# Fitting a nanobody to a Variovorax protein

A tryptophan on a helix marks this binding site, among neighboring helices and loops. The target is a virulence factor membrane-bound polymerase C-terminal domain-containing protein from Variovorax sp., possibly just one domain of it, and the binder is a nanobody. All structures and binding outcomes here are computed, not measured.

Target sequence: MLLFQNTVRFAELTTTELTPQNAAYINALAKDMLHFSPEPRVVSQLLDSAVLLGRTDEVAFYSARYKAAFPQAYAQWLKSEKLPRQSLGPLQ

Starting nanobody: EVQLVESGGGLVQAGGSLRLSCVASGINVYENPMAWYRQPPGNERDWVATIIGRYTLYADSVKGRFTVSRDNAKNTLYLQMNSLEPEDTATYYCWDSYNKIWGQGTLVTVSS

In silico complex, binder last:
């Protein structure tokens, strides 16, 4: 169950288009996935959803950690360039 | 060492405009999540606006009236305040969310 759930959750997180309607769901999913796959795509979705939700404390908290852990990916995120899905293995 | 210095506060009549500045040193204002907060007399410090990369976020009470921006060459953050109301009276603070550093504040007084 947990292995299947983590695989499905990661695929959903990395392939789902973020919208105002699903932002809260995506934010929660990204937070949970940090325990299992702490990598730039997960943090980018967490931050993008936090921005859509207007959660300024989360934006501050997770952007500081993104900058510290993945400085190059963070620099790309700052320019609103998300890591290309192709560079992390495309999920369609 | 990180320092944030606010300026541009003063007395303004309701309906007026004012631009606040926050000159930063020891950081790059583009790279850190930067914010404006305000503390009305006798009240808690309230969030006003945040800027990170190209994203801006605003408290509902200031949307459409206030604009946060920055000048990367001057390493300066701005808060343009339009259509000011007496309820906007407060000490305004610049905040670096990464280093958790406050500026010293600049007082804005809006008279009716």
């Amino acid at each position: 169950m947990l292995l299947f759930q983590n695989t499905v959750r990661f695929a959903e997180l990395t392939t789902t288009e973020l919208t105002p309607q699903n932002a809260a769901y995506i934010n929660a999913l990204a937070k949970d996935m940090l325990h299992f796959s702490p990598e730039p795509r997960v943090v980018s979705q967490l931050l993008d959803s936090a921005v859509l939700l207007g959660r300024t404390d989360e934006v501050a908290f997770y952007s500081a950690r993104y900058k510290a852990a993945f400085p190059q990916a963070y620099a790309q995120w700052l320019k609103s360039e998300k890591l290309p899905r192709q560079s992390l293995g495309p999920l369609q | 060492e990180v320092q944030l210095v606010e300026s541009g506060g003063g007395l303004v009549q309701a309906g007026g405009s004012l631009r606040l500045s926050c000159v930063a040193s020891g950081i790059n204002v583009y790279e850190n999540p930067m914010a404006w907060y305000r503390q009305p007399p006798g009240n808690e410090r309230d969030w006003v606006a945040t800027i990170i990369g190209r994203y801006t976020l605003y408290a509902d009470s200031v949307k459409g009236r206030f604009t946060v921006s920055r000048d990367n060459a001057k390493n300066t953050l701005y808060l343009q305040m339009n259509s000011l109301e007496p309820e906007d009276t407060a000490t305004y603070y610049c905040w670096d969310s990464y280093n958790k550093i406050w500026g010293q504040g600049t007082l804005v007084t809006v008279s009716s």

Numbering runs sequentially along each chain, not by an antibody scheme. The tryptophan is target Trp77. Each candidate makes one mutation in the binder and is compared with the working design, the best so far.

## 1. What does Leu57Gln do in CDR2?

Prediction: It destabilizes the complex. Leucine packs against target Val51 and Thr56, while the glutamine candidate has no reliable pose. A polar amide probably suits this largely nonpolar patch poorly. Leucine stays.

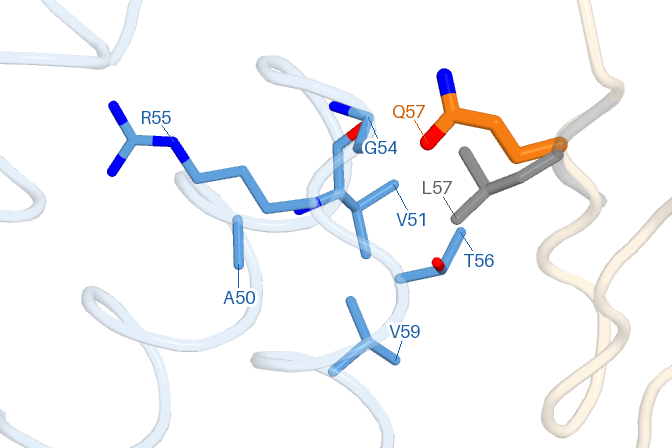
Leu57Gln overlaid on the earlier pose near target Val51 and Thr56, with the old side chain gray, the new one orange and target residues blue. Throughout, dashed lines are the polar contacts of just the one model drawn; the text counts only contacts that most of the models share.

## 2. How does Tyr98Asp fare in CDR3?

Prediction: Stability is about unchanged. Tyrosine rests against target Ala64 and Lys67. Aspartate trades that packing for a salt bridge to Lys67, and binder Thr50 gains a hydrogen bond to target Thr56. The gains seem only to offset the loss, and tyrosine stays.

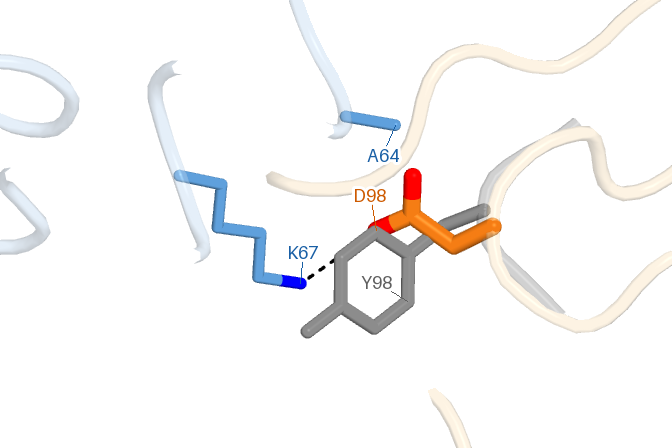
Tyr98Asp near target Ala64 and Lys67, with the old binder overlaid on the new pose.

## 3. What about Tyr98Glu?

Prediction: The complex is about as stable as before. The longer acid keeps the packing on target Ala64 and Lys67 and adds a salt bridge to the lysine. Binder Tyr55 loses its packing on target Trp77 but hydrogen-bonds to the target's Ser80 backbone. Tyr98 is retained.

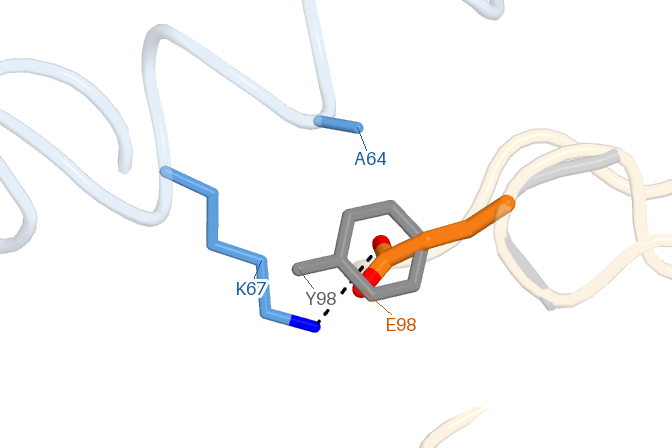
Tyr98Glu near target Ala64 and Lys67, with the old binder overlaid on the new pose.

## 4. And Tyr98Phe?

Prediction: This mutation stabilizes the complex. The ring still covers target Ala64 and Lys67 and now reaches Ser63, although binder Asn32 loses its hydrogen bond to Lys67. Shedding the hydroxyl may let the ring sit more snugly on the helix. Phe98 enters the working design.

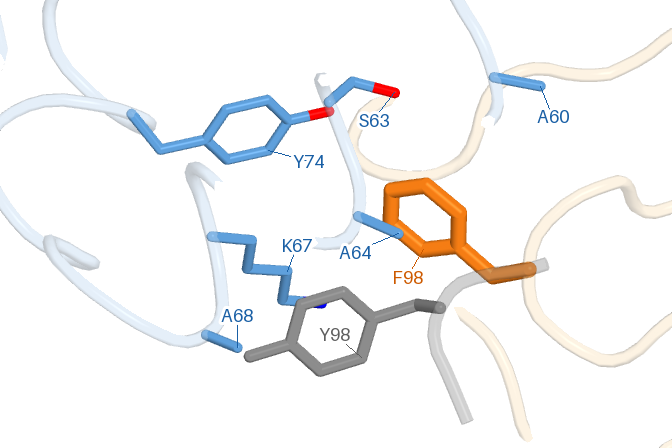
Tyr98Phe beside target Ser63, Ala64 and Lys67.

## 5. What follows from Thr56Val in CDR2?

Prediction: Stability hardly shifts. The binder's threonine grazes target Leu88 and Gly89, and the similarly shaped valine grazes only Leu88. The hydroxyl appears to contribute little, and threonine stays.

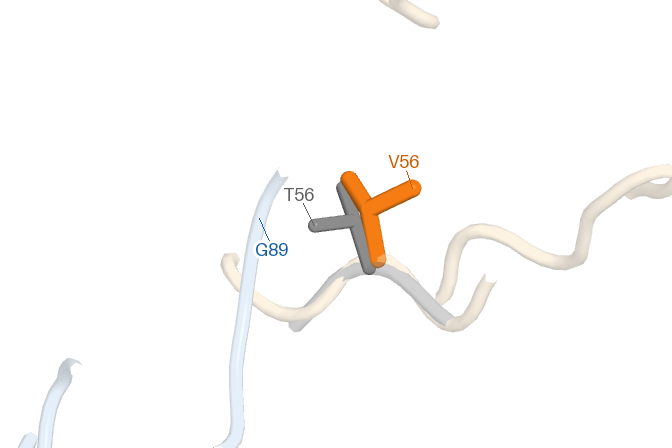
Binder Thr56Val near target Gly89.

## 6. What does Ser97Ala do in CDR3?

Prediction: The complex is destabilized. Both residues just brush target Ala60, and binder Tyr55 even gains packing on target Gln86, so the contacts do not explain the result. Serine stays.

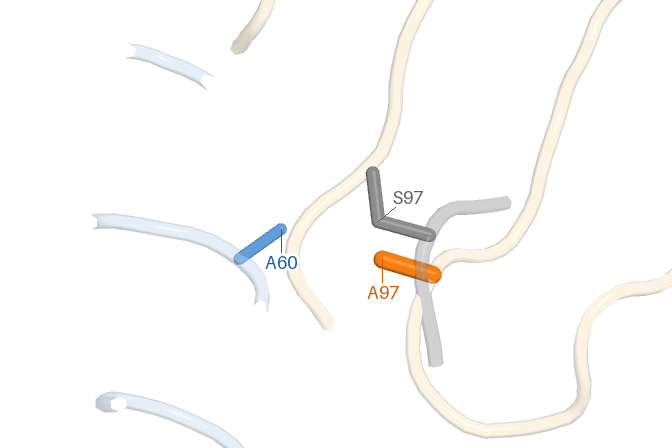
Ser97Ala near target Ala60.

## 7. How does Tyr30Trp fare in CDR1?

Prediction: It is roughly neutral. Tyrosine packs on target Leu78 and hydrogen-bonds to its backbone. The larger tryptophan makes only glancing contact, and binder Glu31 also loses its packing on Leu78. These losses carry no evident cost, but tyrosine is kept.

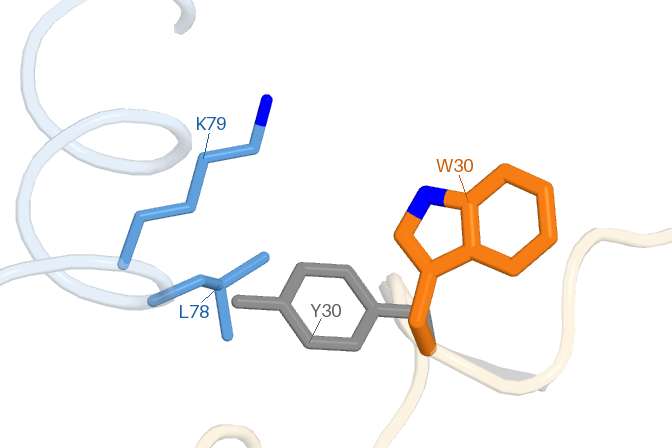
Tyr30Trp beside target Leu78 and Lys79.

## 8. What happens with Ser97Arg?

Prediction: It strongly destabilizes the complex. Serine lies lightly against target Ala60, whereas the arginine candidate cannot be placed with confidence. A long, charged side chain may not fit here. The mutation is dropped.

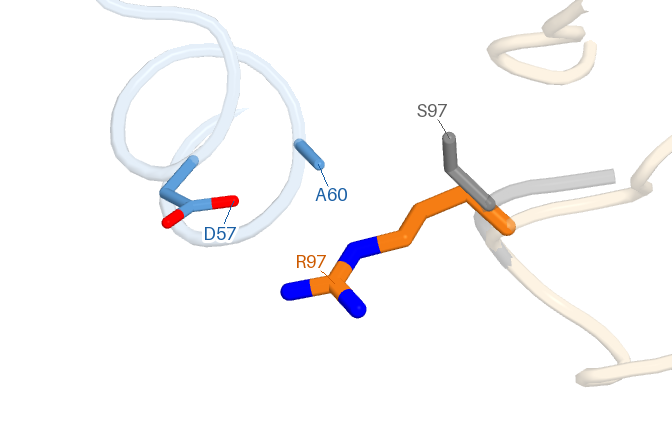
Ser97Arg near target Asp57 and Ala60.

## 9. What is the effect of Gly53Tyr in CDR2?

Prediction: The complex is greatly destabilized. Glycine skims target Leu78, and with tyrosine no dependable pose emerges. The ring may crowd the target, or the loop may need glycine's backbone freedom. Glycine stays.

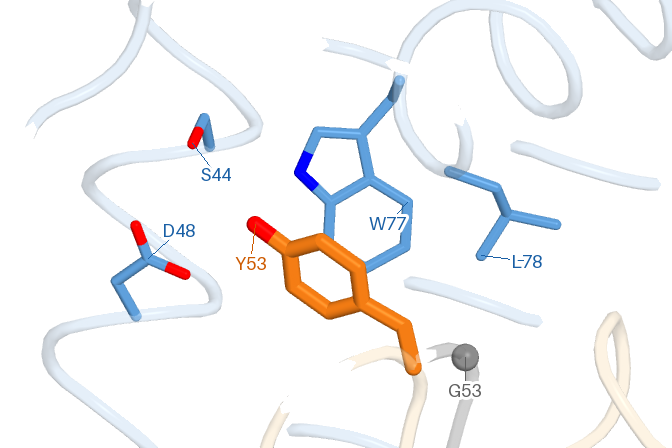
Gly53Tyr near target Trp77 and Leu78.

## 10. How does Phe98Leu compare?

Prediction: Leucine destabilizes the complex. Of the ring's partners, target Ser63, Ala64 and Lys67, it keeps only Ala64. Binder Asn32 regains its hydrogen bond to Lys67, but binder Arg54 loses a salt bridge to target Glu81. Leucine seems to cover too little of the helix and, unlike the acids, has no charge to compensate. Phe98 remains.

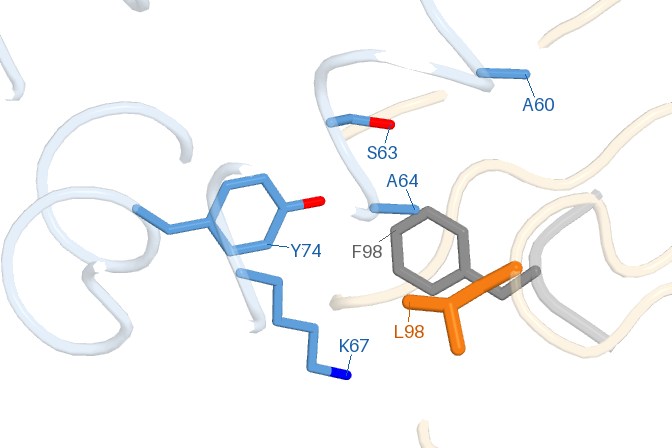
Phe98Leu beside target Ser63, Ala64 and Lys67.

## 11. What does Tyr30Phe do?

Prediction: Stability stays about level. Phenylalanine preserves the packing on target Leu78 but cannot hydrogen-bond to its backbone. That bond looks dispensable, as it did with tryptophan. The working design is unchanged.

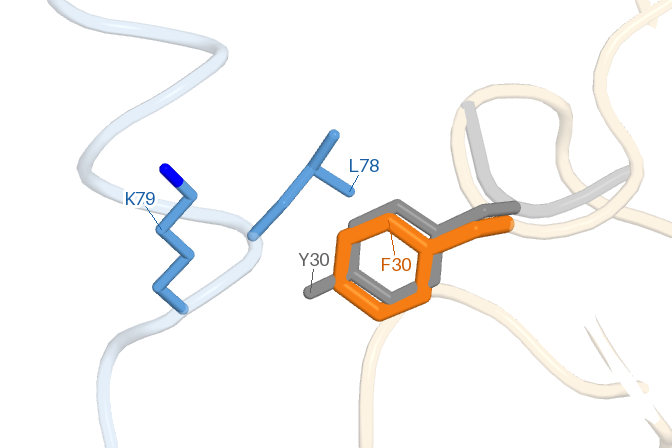
Tyr30Phe beside target Leu78 and Lys79.

## 12. How does Leu57Met fare?

Prediction: Methionine stabilizes the complex. It keeps leucine's contacts with target Val51, Gly54 and Thr56 and extends to Val59. Elsewhere, binder Thr50 hydrogen-bonds to target Thr56, binder Tyr55 hydrogen-bonds to the target's Leu83 backbone, and binder Phe98 packs on target Tyr74. Flexible like glutamine but nonpolar like leucine, methionine plausibly fills this patch better than either. It is carried forward.

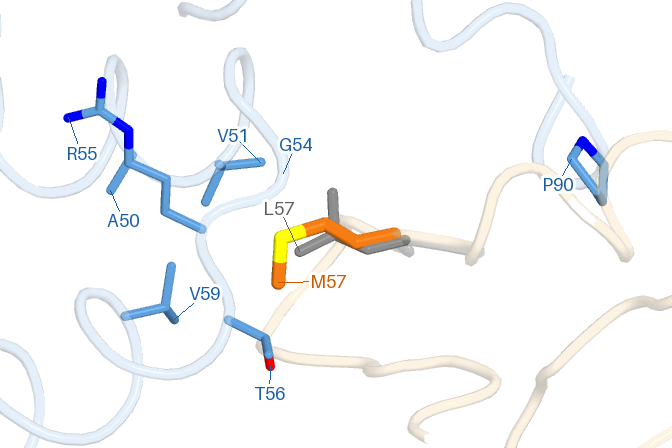
Leu57Met among target Val51, Gly54, Thr56 and Val59.

## 13. What about Thr56Asn?

Prediction: Stability changes little. The binder's threonine has no consistent target contact at this stage, and asparagine only brushes target Leu91. Binder Met57 gains packing on target Arg55, while binder Tyr55 loses its bond to target Leu83. This side chain again seems peripheral, and threonine stays.

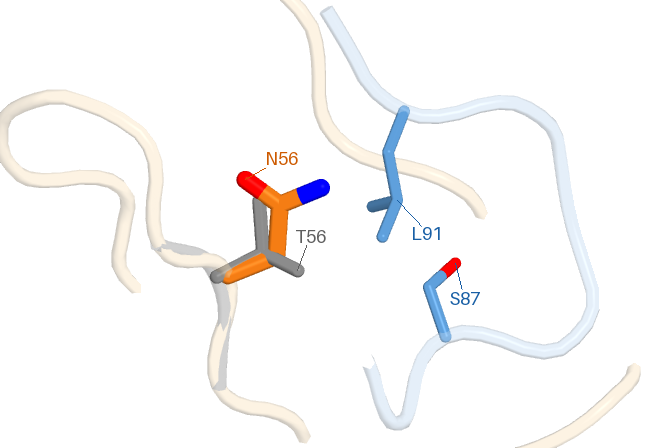
Binder Thr56Asn near target Ser87 and Leu91.

## 14. What does Ile52Leu do in CDR2?

Prediction: The swap destabilizes the complex. Isoleucine packs on target Val59, Trp77 and Leu78. Leucine misses Val59, and binder Tyr55 loses its hydrogen bond to the target's Leu83 backbone. The two isomers are similarly hydrophobic, so the position of the branch probably matters. Isoleucine is retained.

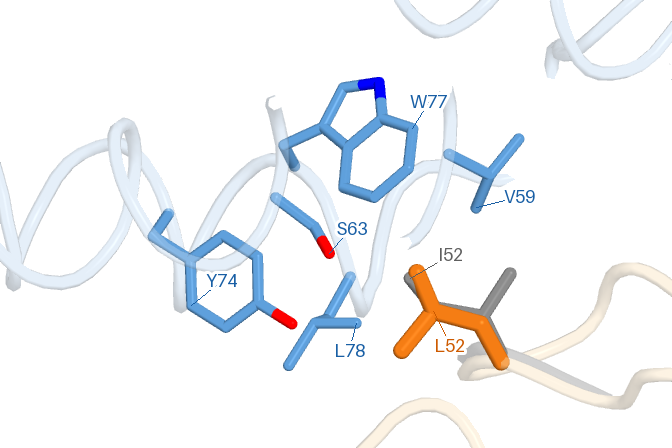
Ile52Leu among target Val59, Trp77 and Leu78.

## 15. What follows from Tyr58Val in CDR2?

Prediction: It makes little difference to stability. Tyrosine leans on target Pro90, while the shorter valine has no lasting target contact. That ring-to-proline packing appears to add little. Tyrosine stays.

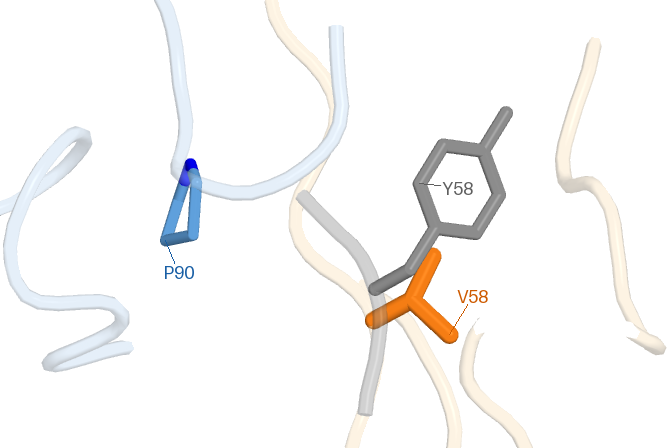
Tyr58Val near target Pro90.

## 16. How does Tyr30Phe fare with Met57 in place?

Prediction: It strongly stabilizes the complex. As before, the ring stays on target Leu78 and gives up the hydrogen bond. This time binder Arg54 gains backbone-to-backbone hydrogen bonds with target Leu78 and Gly89, and binder Tyr55 packs on target Ser80 while losing its bond to Leu83.

The working design differs from that of candidate 11 only by Met57. The two mutations may together help CDR2 settle, though variation between predictions could also contribute. Phe30 joins the working design.

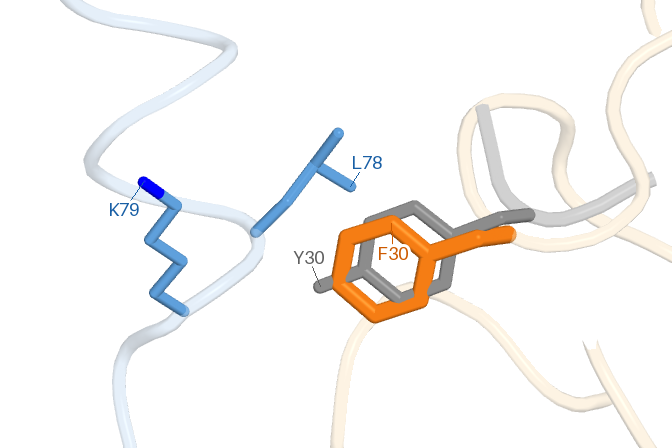
Tyr30Phe beside target Leu78 and Lys79.

## 17. What happens with Gly53Phe?

Prediction: The complex is sharply destabilized. Glycine lightly touches target Leu78, and the phenylalanine candidate yields no trustworthy pose. Tyrosine behaves the same way, which points to bulk or the loss of glycine's flexibility, not to the hydroxyl. Glycine stays.

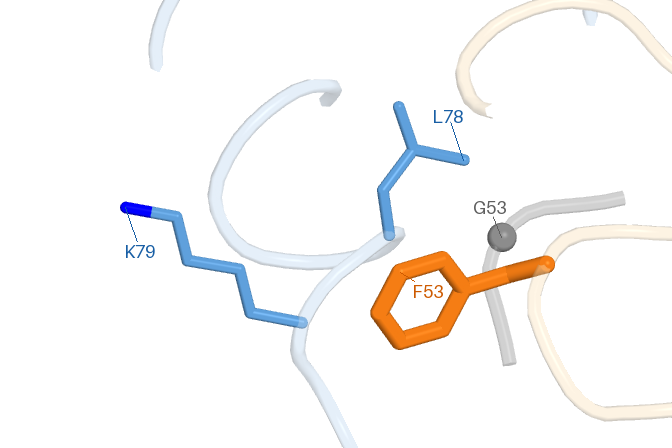
Gly53Phe near target Leu78 and Lys79.

## 18. What does Phe30Ile do?

Prediction: Isoleucine greatly destabilizes the complex. It only grazes target Leu78, where phenylalanine packs. Binder Ile52 gains packing on Leu78, but binder Arg54 loses its packing on target Lys79 and its backbone bond to target Gly89. Tryptophan also grazes Leu78, without penalty, so an aromatic ring may matter for supporting the binder's loops as well as for direct contact. Phe30 is kept.

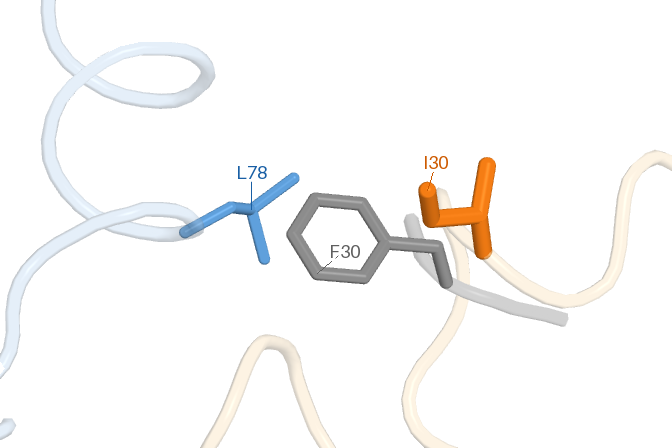
Phe30Ile beside target Leu78.

## What the predictions favor

The best design overall is candidate 16, which combines Tyr98Phe, Leu57Met and Tyr30Phe. It is predicted to form a far more stable complex than the starting nanobody, with a confidently modelled interface.

Final nanobody: EVQLVESGGGLVQAGGSLRLSCVASGINVFENPMAWYRQPPGNERDWVATIIGRYTMYADSVKGRFTVSRDNAKNTLYLQMNSLEPEDTATYYCWDSFNKIWGQGTLVTVSS

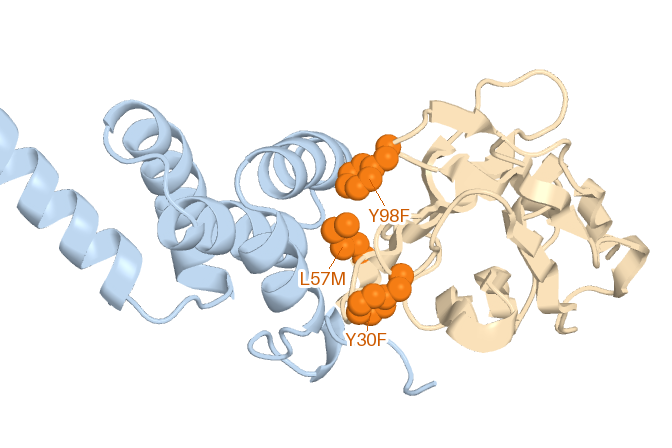
The final complex, with the target pale blue, the binder pale orange and the side chains that differ from the start as orange spheres.

The predictions favor well-fitted nonpolar side chains against the target's helices. Binder position 30 prefers an aromatic ring at target Leu78, with phenylalanine best once Met57 is present. Position 52 prefers isoleucine against target Val59 and Trp77. Position 57 prefers methionine across target Val51, Gly54, Thr56 and Val59, and position 98 prefers phenylalanine on target Ser63, Ala64 and Tyr74.

Other contacts surround this core in the final model, though no mutation tests them directly. Binder Glu31 and Arg54 form salt bridges with target Lys67 and Glu81, respectively. Binder Tyr55 packs on target Val51, Trp77 and the loop beyond Trp77, where it also makes hydrogen bonds.

Binder positions 56 and 58 tolerate the substitutions tried, and acids at 98 bring no net gain over tyrosine. The predictions favor keeping Gly53 and Ser97, and avoiding aromatic rings at 53, arginine or alanine at 97, glutamine at 57, isoleucine at 30, and leucine at 52 or 98.